# Two helices around a phenylalanine: designing a minibinder for a STIP1 homolog

A phenylalanine sits in the middle of this binding site, an aromatic patch with lysines and an arginine around it. A binder here has to cover a greasy surface and answer a good deal of positive charge. The target is a STIP1 homolog from Pooideae, the grass subfamily that includes wheat and barley. STIP1 proteins are co-chaperones that link Hsp70 and Hsp90.

Target sequence: TPLIAAIDAASRNCMVLLIEAGADRMGALTYAMENIHSEELVSSDFVNYIMEDVPANRFVPDEDEPESKRKVKAEGFKKLADCSFKQEDYLSAAKSYTVAIRFDPNNATLYSNRSLCRLRMGEGDKALLDANKCRKLRPDWPKACYRQGAALMLLKDYKGAREHFSDGLKLDPANTEMEDALRKAHDAMKDVSQPQGRATVRVLQGGVLDLVSSRVFIELFTF

Starting design: MTREEKIIKTYQKISRNIEELVLIFKQLPYMKKNDPKAYKELKKLFNSIKKEALENIKEFASL

Computed backbone of the complex, before any changes:
Amino acid sequence: TPLIAAIDAASRNCMVLLIEAGADRMGALTYAMENIHSEELVSSDFVNYIMEDVPANRFVPDEDEPESKRKVKAEGFKKLADCSFKQEDYLSAAKSYTVAIRFDPNNATLYSNRSLCRLRMGEGDKALLDANKCRKLRPDWPKACYRQGAALMLLKDYKGAREHFSDGLKLDPANTEMEDALRKAHDAMKDVSQPQGRATVRVLQGGVLDLVSSRVFIELFTF
Amino acid sequence: MTREEKIIKTYQKISRNIEELVLIFKQLPYMKKNDPKAYKELKKLFNSIKKEALENIKEFASL
Repeated sequence: TPLIAAIDAASRNCMVLLIEAGADRMGALTYAMENIHSEELVSSDFVNYIMEDVPANRFVPDEDEPESKRKVKAEGFKKLADCSFKQEDYLSAAKSYTVAIRFDPNNATLYSNRSLCRLRMGEGDKALLDANKCRKLRPDWPKACYRQGAALMLLKDYKGAREHFSDGLKLDPANTEMEDALRKAHDAMKDVSQPQGRATVRVLQGGVLDLVSSRVFIELFTF
Repeated sequence: MTREEKIIKTYQKISRNIEELVLIFKQLPYMKKNDPKAYKELKKLFNSIKKEALENIKEFASL
């Protein structure tokens, strides 16, 4: 059919014109799902065209699946995210952790892992939100404190970072990585507040810090 | 549930199913080469979600 030919050619303009002319939209969506052979065919824009202007902004609470089935899906998407993370594809990893969280929203590990992805992408604000959620779910987990501190280091809130690293040390006093992180936060404050005559040193330190992937930040993110 | 609510809910389910399938599909070639055990598990998950999507599309068409 003409609509199927347009789908096979991944021609969005032809798809839109044929759908506006009354082509079988649900048959086209079924065809696309059975023959997933291009990312463009399964994009959200394609779904919107096929399904008409169903009001996407209207809130209807999602019907939840049985808990056991949701757990299986959460584990599957966590595994997928872990795979993307190993490939250093932090954007795809974060997207897959987001799907896993949707199925298992009280799993602190998922928020910790997504926070790390966001740290690696330089998204300090989002990483902090995830770290805070992680800490709320497991208040006595040193890694949650570490994620909070690491996010604040990226945001250059060194005072806040020290407070969270100190909290982590109270929970796990023998944690050498937390001690190192606390020291680095203190050193970063010291460099920023150095007297006028040390501006050249600050600029060199700032240049390393501007890379986000500086040795200090890299060591923090490997915890 | 009203007909409008069923339409919106089913649309949202289909949209989420497609997002989920795209995420898995992108990683299947890598997993096949590098972790065949995980590949089999993810392939099962992919086929399960695809079946759900087709059922949701049928339901939407009946509304």

The phenylalanine is the target's Phe77. In the starting model, the binder's two helices both reached it, helix 1 through Glu20 and Ile24, helix 2 through Leu45 and Ile49. Target lysines 69, 73, 79 and 95 lay nearby, while Met26, Met33, Val47 and Met51 formed a separate nonpolar area. None of these binders has been made or tested: the structures and the effects on binding are all computed.

## Beside Arg102

The first design put asparagine in place of Arg16, on helix 1. Computed binding went up, and this design became the incumbent. Arg16 had rested against the target's Arg102, two positive charges close together. Asn16 kept the packing without the charge, so relief of repulsion is a likely reason. Elsewhere, the side chain of binder Lys50 gained a hydrogen bond to the backbone of target Ile36, and Tyr11 lost its packing on Met51.

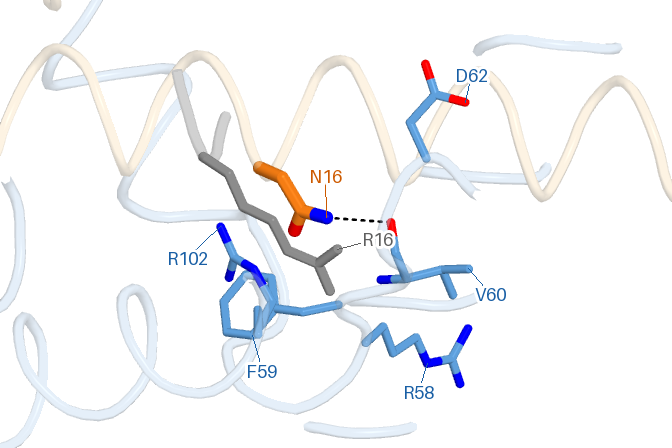
Asparagine (orange) in place of Arg16 (gray), with target residues including Arg58, Phe59 and Arg102 in blue. Here and below, any dashes link polar atoms that lie close in one sampled model; the description keeps to bonds found in a majority of the models.

## The far half of helix 1

The next design carried aspartate in place of Leu28. The calculation strongly disfavored it, and the incumbent stayed. Leu28 had only grazed the target's Ser38, and with aspartate the binder could no longer be placed reliably. Swapping a nonpolar side chain for a charged one may have hurt, but so light a contact does not explain so large a fall.

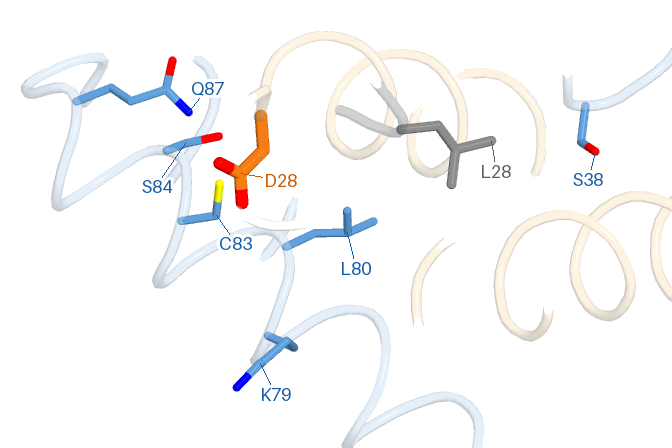
Aspartate in place of Leu28, laid onto the earlier design's pose, near target residues Ser38, Leu80 and Gln87.

Phenylalanine then took the place of Leu23. The modelled interaction became much weaker, and the substitution was dropped. Leu23 had packed on the target's Phe77 and Lys95; the variant gave no dependable placement to compare. The larger aromatic ring may not have fitted the space that leucine filled.

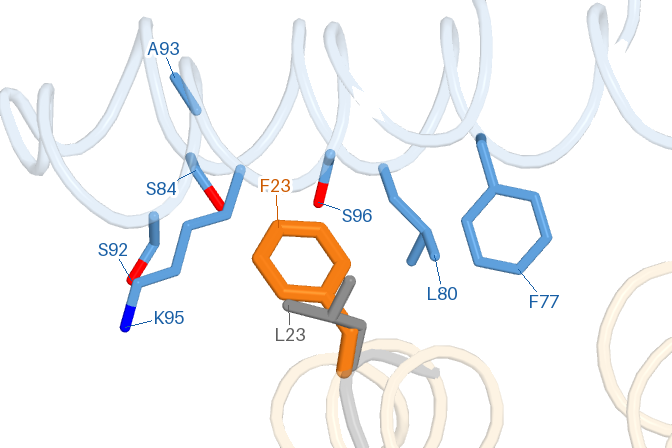
Phenylalanine in place of Leu23, laid onto the earlier design's pose, near target residues Phe77, Lys95 and Ser96.

Three substitutions came together next: tyrosine in place of Leu28, alanine in place of Tyr39 and glycine in place of Glu52. Computed binding went down, so the incumbent held. Tyr28 gained packing on the target's Met33 and Ile36. Against that, binder Tyr39 had hydrogen-bonded to target Glu39, and Glu52 had formed salt bridges with Lys69 and Lys73; both replacements lost all steady contact. The binder also shifted, and Ile24 lost Leu80. Losing a negative charge opposite two lysines probably contributed, though the three changes cannot be separated.

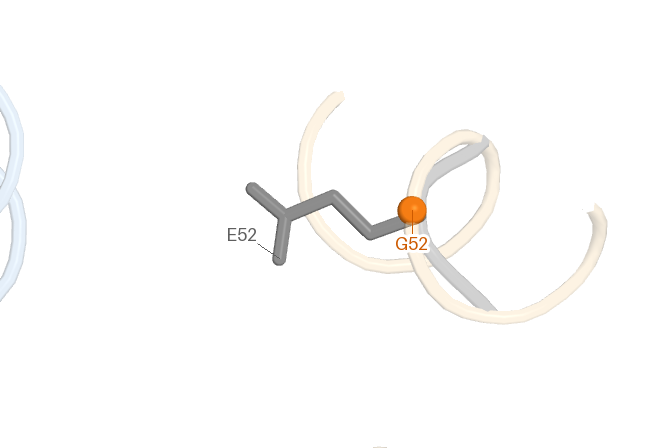
Glycine in place of Glu52, with the old binder laid onto the new pose and no target residue close enough to be drawn.

## The methionine and valine pocket

Another triple followed: leucine in place of Tyr11, serine in place of Val22 and leucine in place of Phe60. The calculation favored it, and all three joined Asn16 in the incumbent. Tyr11 had lacked steady target contact, whereas Leu11 packed on Val54. Val22 had only brushed Val47, Asn48 and Met51, and Ser22 let go of them. Leu60 still packed on Met26, as the larger Phe60 had. A nonpolar side chain at position 11 suits this greasy area, but the gain belongs to the set.

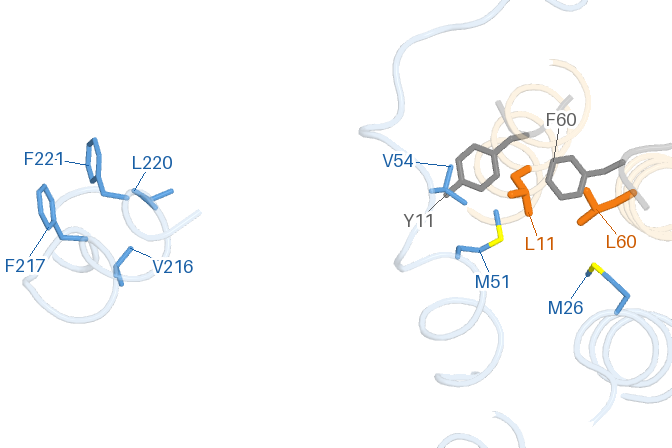
Leucine in place of Tyr11 and of Phe60, with target residues including Met26, Met51 and Val54.

The following design combined alanine in place of Glu20, leucine in place of Phe25 and alanine in place of Lys50. Computed binding fell sharply, and none was kept. Glu20 had packed on the target's Phe77 and Phe103 and paired with Arg102. Ala20 held Phe77 and added Val99, but had no charge to offer the arginine. Leu25 kept Phe25's contacts with Glu39 and Val42, and Ala50 packed on Ile36. The lost salt bridge is a plausible cause, not an isolated one.

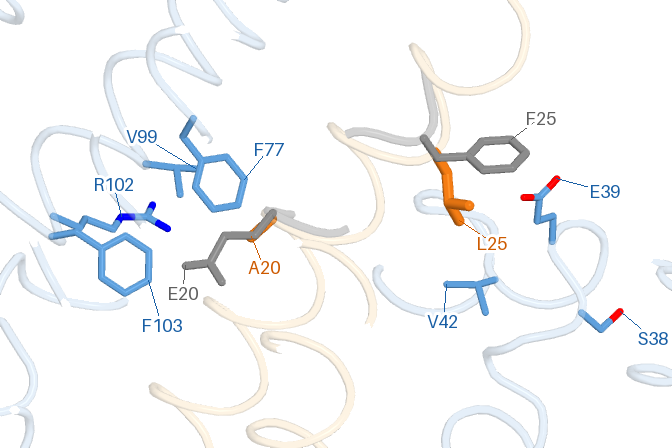
Alanine in place of Glu20 and leucine in place of Phe25, near target residues Phe77, Arg102 and Phe103.

Four substitutions came next: valine in place of Ile18, threonine in place of Ser22, histidine in place of Tyr30 and alanine in place of Leu60. Computed binding was essentially unchanged, and the incumbent stayed. Val18 still packed on Val47, and His30 still met Cys83 and Gln87. Thr22, like Ser22, had no steady target contact. Ala60 had only a faint touch on Met26, as expected from its smaller size, while the side chain of Lys50 gained a hydrogen bond to the backbone of target Glu34. Small gains and losses may have cancelled.

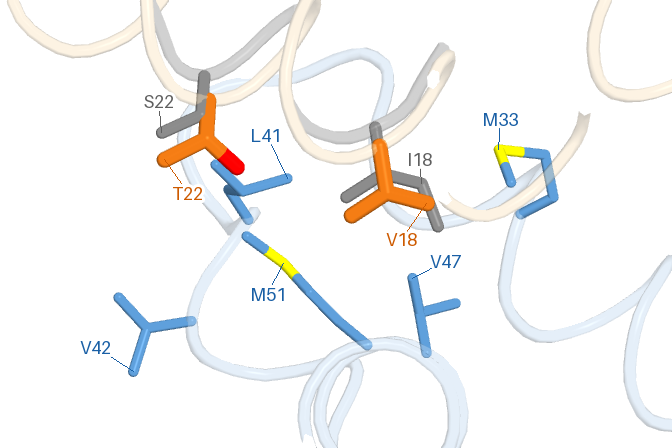
Valine in place of Ile18 and threonine in place of Ser22, near target residues Met33, Val42 and Val47.

## The rims of the two helices

On helix 2, valine in place of Ser48 was tried alone. The modelled interaction was no stronger or weaker, so the substitution was not adopted. Ser48 had no steady target contact, and Val48 only skimmed Lys69. A side chain this marginal would be expected to matter little. Binder Lys43 did gain a salt bridge with target Glu39, without a visible benefit.

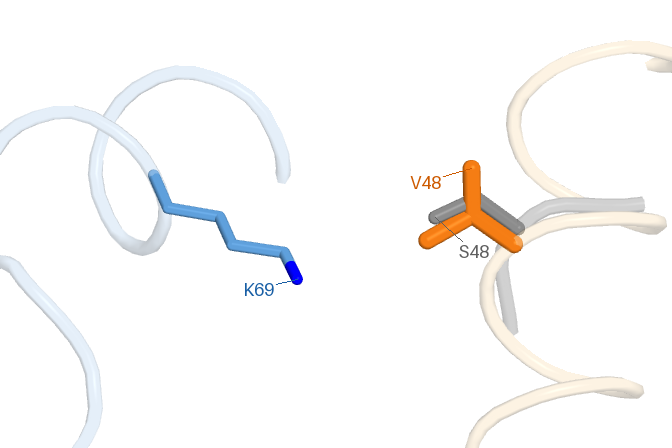
Valine in place of Ser48, near target residue Lys69.

Alanine in place of Ser15, on helix 1, was also tested by itself. The prediction again showed no real change, and Ser15 remained. Serine had only grazed Met51, while alanine packed on Val54. Ile18 regained Met51, but Leu42 lost Gly76. Both side chains are small, which fits the flat result.

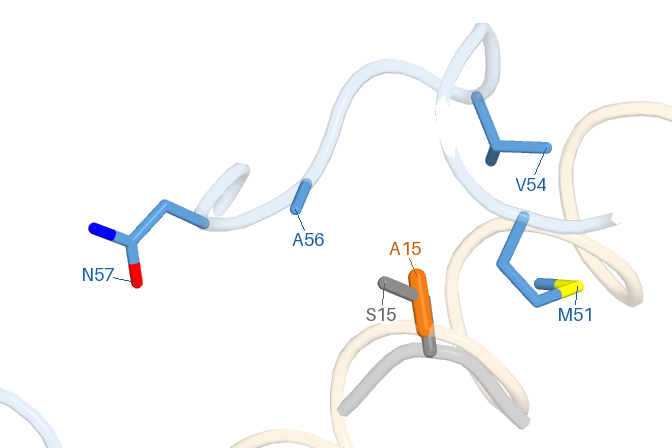
Alanine in place of Ser15, near target residues Met51, Val54 and Asn57.

Position 15 changed again, to isoleucine, together with lysine in place of Glu41 and valine in place of Ile49. The calculation disfavored this design, and the incumbent stood. Ile15 packed on Met51, Val54 and Arg58, more than Ser15 had managed. On helix 2, however, Glu41 had paired with Lys79, and Lys41 had no steady contact; Val49 lost Ile49's packing on Phe77. Putting a positive charge where a negative one had faced a lysine likely outweighed the gains at position 15.

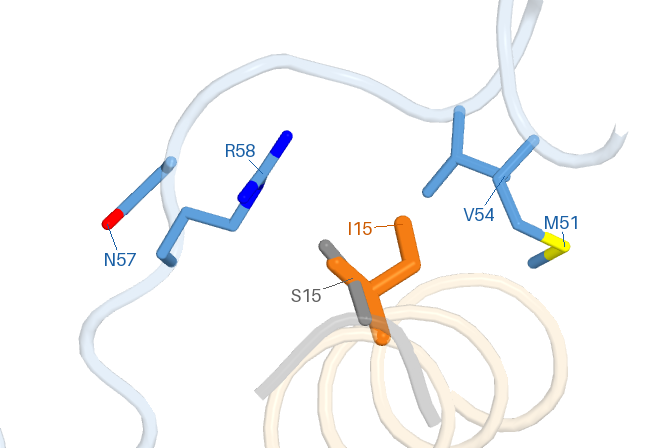
Isoleucine in place of Ser15, near target residues Met51, Val54 and Arg58.

## Around Phe77 and Leu80

This design brought leucine in place of Ile24, aspartate in place of Ala38, tyrosine in place of Phe46 and valine in place of Ser48. Computed binding went up, and all four entered the incumbent. Leu24 packed on Phe77 and Leu80 just as Ile24 had. Ala38 had merely touched Lys79, while Asp38 formed a salt bridge with it. Position 46 had no steady target contact before or after, and Val48 again only brushed Lys69. The new charge pair is the clearest contact gain, though no single substitution was isolated here.

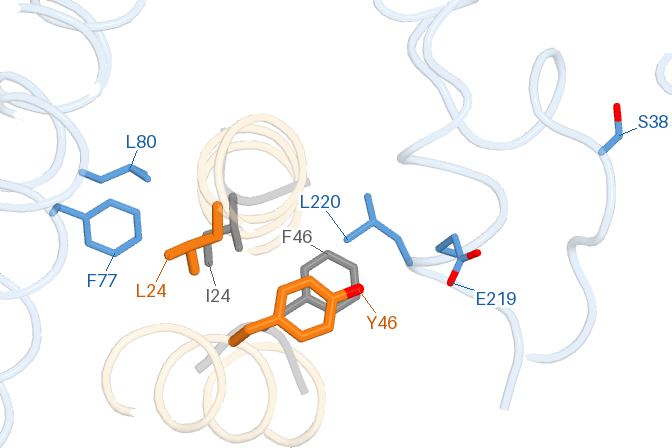
Leucine in place of Ile24 and tyrosine in place of Phe46, with target residues including Phe77 and Leu80.

Against that stronger incumbent came alanine in place of Leu24, phenylalanine in place of Lys26, glutamine in place of Glu41 and isoleucine in place of Leu54. The modelled interaction got weaker, and all four were left out. Ala24 kept only a light touch on Leu80. Lys26 had paired with Asp89 and hydrogen-bonded to Ser92; Phe26 packed on Val216 instead. Gln41 replaced the salt bridge to Lys79 with a hydrogen bond, and Ile54 made only slight contact with Phe221. The binder shifted as well. Less greasy cover and fewer charge pairs together offer a reasonable explanation.

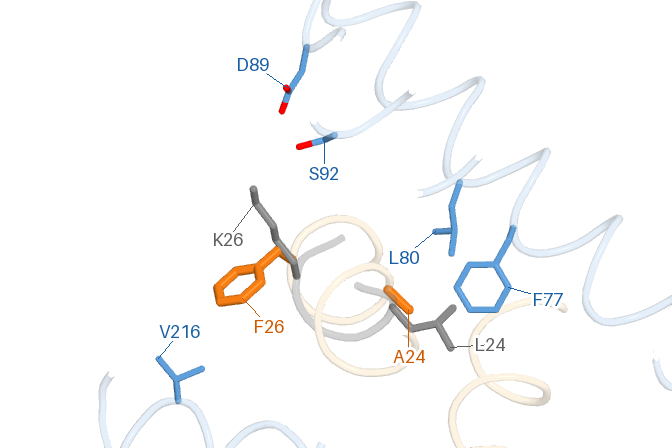
Phenylalanine in place of Lys26 and alanine in place of Leu24, near target residues Phe77, Leu80, Asp89 and Val216.

## From Val60 to Lys95

Near the start of helix 1, threonine replaced Lys9. Computed binding held level, and Lys9 was retained. The lysine had barely met Glu63, whereas Thr9 packed on Val60. In the same model, Asn16 lost its packing on Arg102 and Glu20 its salt bridge there. The contacts do not explain why those losses carried no visible cost.

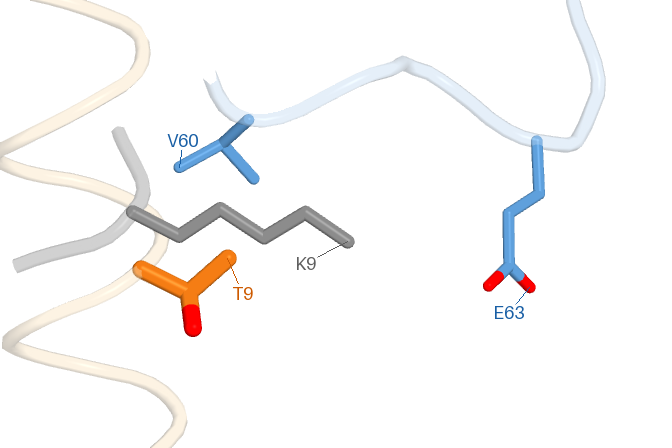
Threonine in place of Lys9, near target residues Val60 and Glu63.

A broader change to helix 1 set alanine in place of Ile18, aspartate in place of Glu20, glutamine in place of Leu23 and isoleucine in place of Leu24. Computed binding dropped steeply, and the incumbent was unchanged. Ala18 packed on Met33 and Val47. Asp20 kept Phe77 and the Arg102 salt bridge but lost Phe103. Gln23 held Lys95 and added hydrogen bonds to Ser96, yet Ile24 lost Leu80. Elsewhere, Glu19 lost Arg102 and Glu52 lost Lys69. Weakened charge pairing may have contributed, with no way to assign shares.

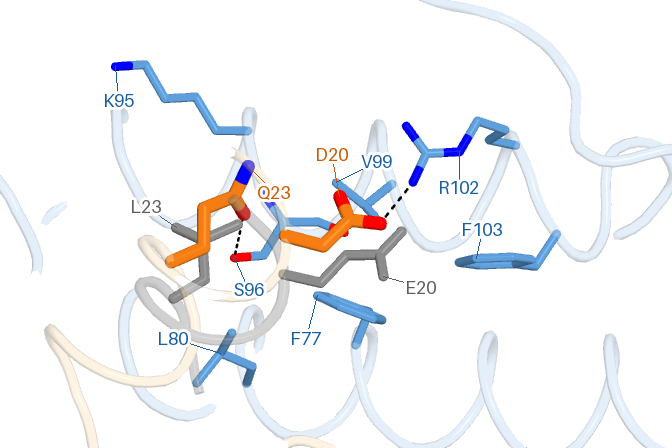
Glutamine in place of Leu23 and aspartate in place of Glu20, near target residues Phe77, Lys95, Arg102 and Phe103.

Serine in place of Glu19, proline in place of Leu42, tyrosine in place of Lys50 and glycine in place of Ala61 made up the next design. The calculation strongly disfavored it, and nothing was carried forward. Ser19 lost the salt bridge with Arg102, and Pro42 lost Leu42's packing on Gly76 and Leu80. Tyr50 gained Met33, and Gly61 touched Met26 lightly. The binder moved, and Asp38 lost Lys79. Proline generally fits poorly within a helix, so it is a suspect, but not a proven culprit.

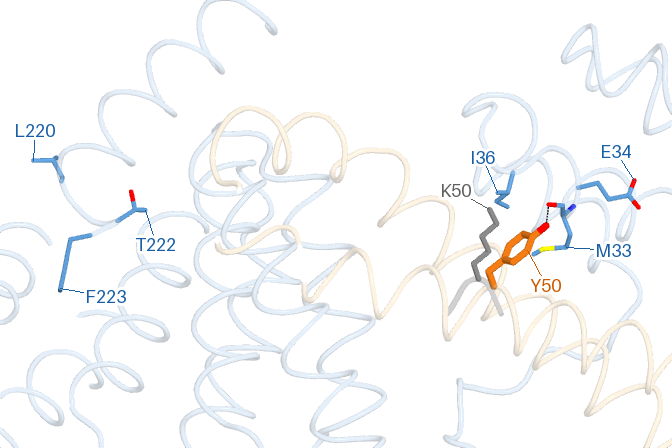
Tyrosine in place of Lys50, near target residues Met33, Glu34 and Ile36.

## Along helix 1

The next set was phenylalanine in place of Lys9, aspartate in place of Ser15, leucine in place of Ile18 and alanine in place of Asp38. Computed binding went down, and the incumbent remained. Phe9 packed on Val60, Asp15 paired with Arg58, and Leu18 reached both Val47 and Met51. Ala38, though, gave up the salt bridge with Lys79. That lost charge pair is the one clear deficit, and it may have outweighed the new contacts.

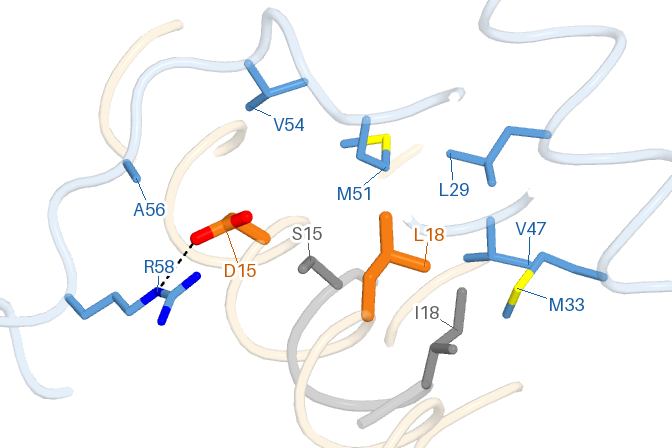
Leucine in place of Ile18 and aspartate in place of Ser15, near target residues Val47, Met51 and Arg58.

Lysine in place of Asn16, lysine in place of Leu24, alanine in place of Phe25 and isoleucine in place of Gln27 were combined next. The modelled interaction became far weaker, and all were rejected. No reliable placement emerged, so there are no new contacts to read. The incumbent's Asn16 had packed on Phe59 and Arg102, Leu24 on Phe77 and Leu80, and Gln27 on Leu80 with a hydrogen bond to Gln87. Two added positive charges near an already positive surface probably did not help.

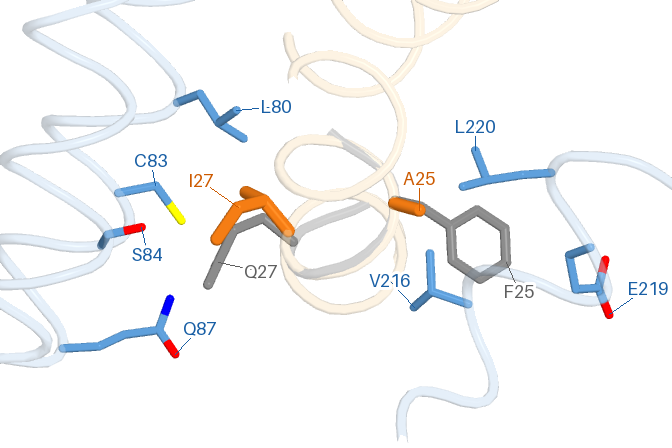
Isoleucine in place of Gln27 and alanine in place of Phe25, laid onto the earlier design's pose, near target residues Leu80, Cys83 and Gln87.

The last design placed asparagine in place of Glu20, glutamine in place of Ser22, tyrosine in place of Lys26 and threonine in place of Tyr30. Computed binding fell heavily, leaving the incumbent in place. Asn20 kept Phe77 but lost Phe103 and the Arg102 salt bridge. Gln22 gained Val42 and a hydrogen bond to Asn48. Tyr26 gave up Asp89 and Ser92 for a faint touch on Ser43, and Thr30 kept Gln87 but not Cys83. Two lost charge pairs are a reasonable, unisolated explanation.

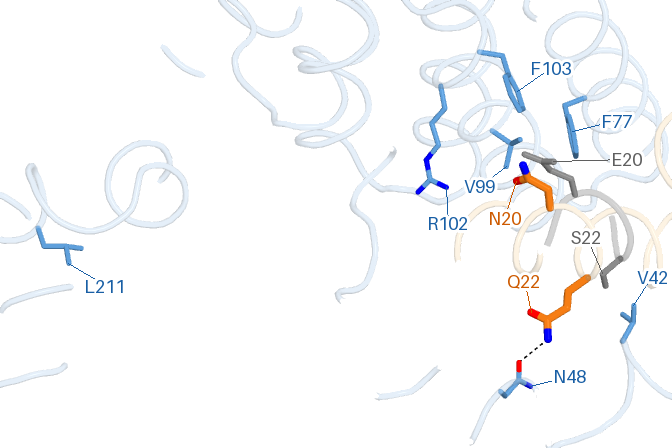
Asparagine in place of Glu20 and glutamine in place of Ser22, near target residues Val42, Asn48, Phe77 and Arg102.

## The final design

The best design overall was therefore the one with Leu11, Asn16, Ser22, Leu24, Asp38, Tyr46, Val48 and Leu60. Its computed binding was far better than that of the starting design, and its interface was modelled with confidence.

Final design: MTREEKIIKTLQKISNNIEELSLLFKQLPYMKKNDPKDYKELKKLYNVIKKEALENIKELASL

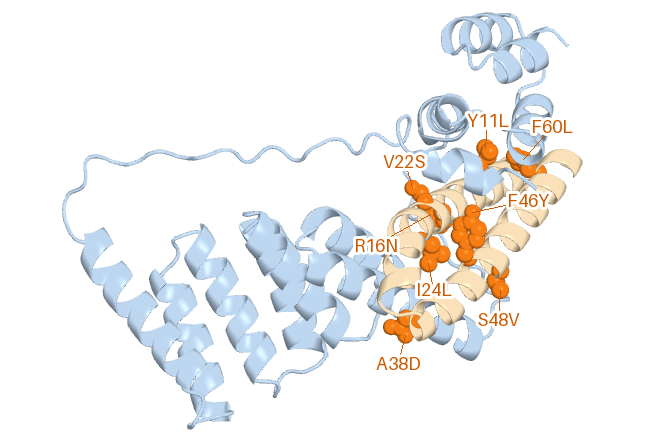
The whole final complex, with the target in pale blue, the binder in pale orange and the side chains that differ from the start as orange spheres.

## What this target wants from a binder

The predictions favor a greasy center with acidic side chains around it. Leu24, Leu42, Leu45 and Ile49 cover the target's Phe77, Leu80 and nearby surface. Leucine at 24 is the best-supported choice there, since alanine, isoleucine and lysine all appeared in weaker designs, though never alone. At 23, leucine is favored over phenylalanine, which failed by itself. Farther along, Leu11, Ile14, Ile18 and Leu60 suit the methionines and valines.

Acids belong opposite the basic residues: Glu19 and Glu20 toward Arg102, Asp38 and Glu41 toward Lys79, and Glu52 toward Lys69 and Lys73. Every replacement tried at 20 or 41 came in a design that lost ground, always with other changes. Lys26 is the reverse case, a basic side chain suited to the target's Asp89.

The clearest warnings come from single substitutions: avoid arginine at 16, where asparagine did better beside Arg102, and avoid aspartate at 28, even though that position hardly meets the target. Proline at 42 also looks risky, with less certainty. Positions 9, 15 and 48 appear more forgiving, since threonine, alanine and valine there, each tried alone, changed little. New contacts at such places did not reliably improve the prediction, so keeping the central packing and the charge pairs is the better-supported priority.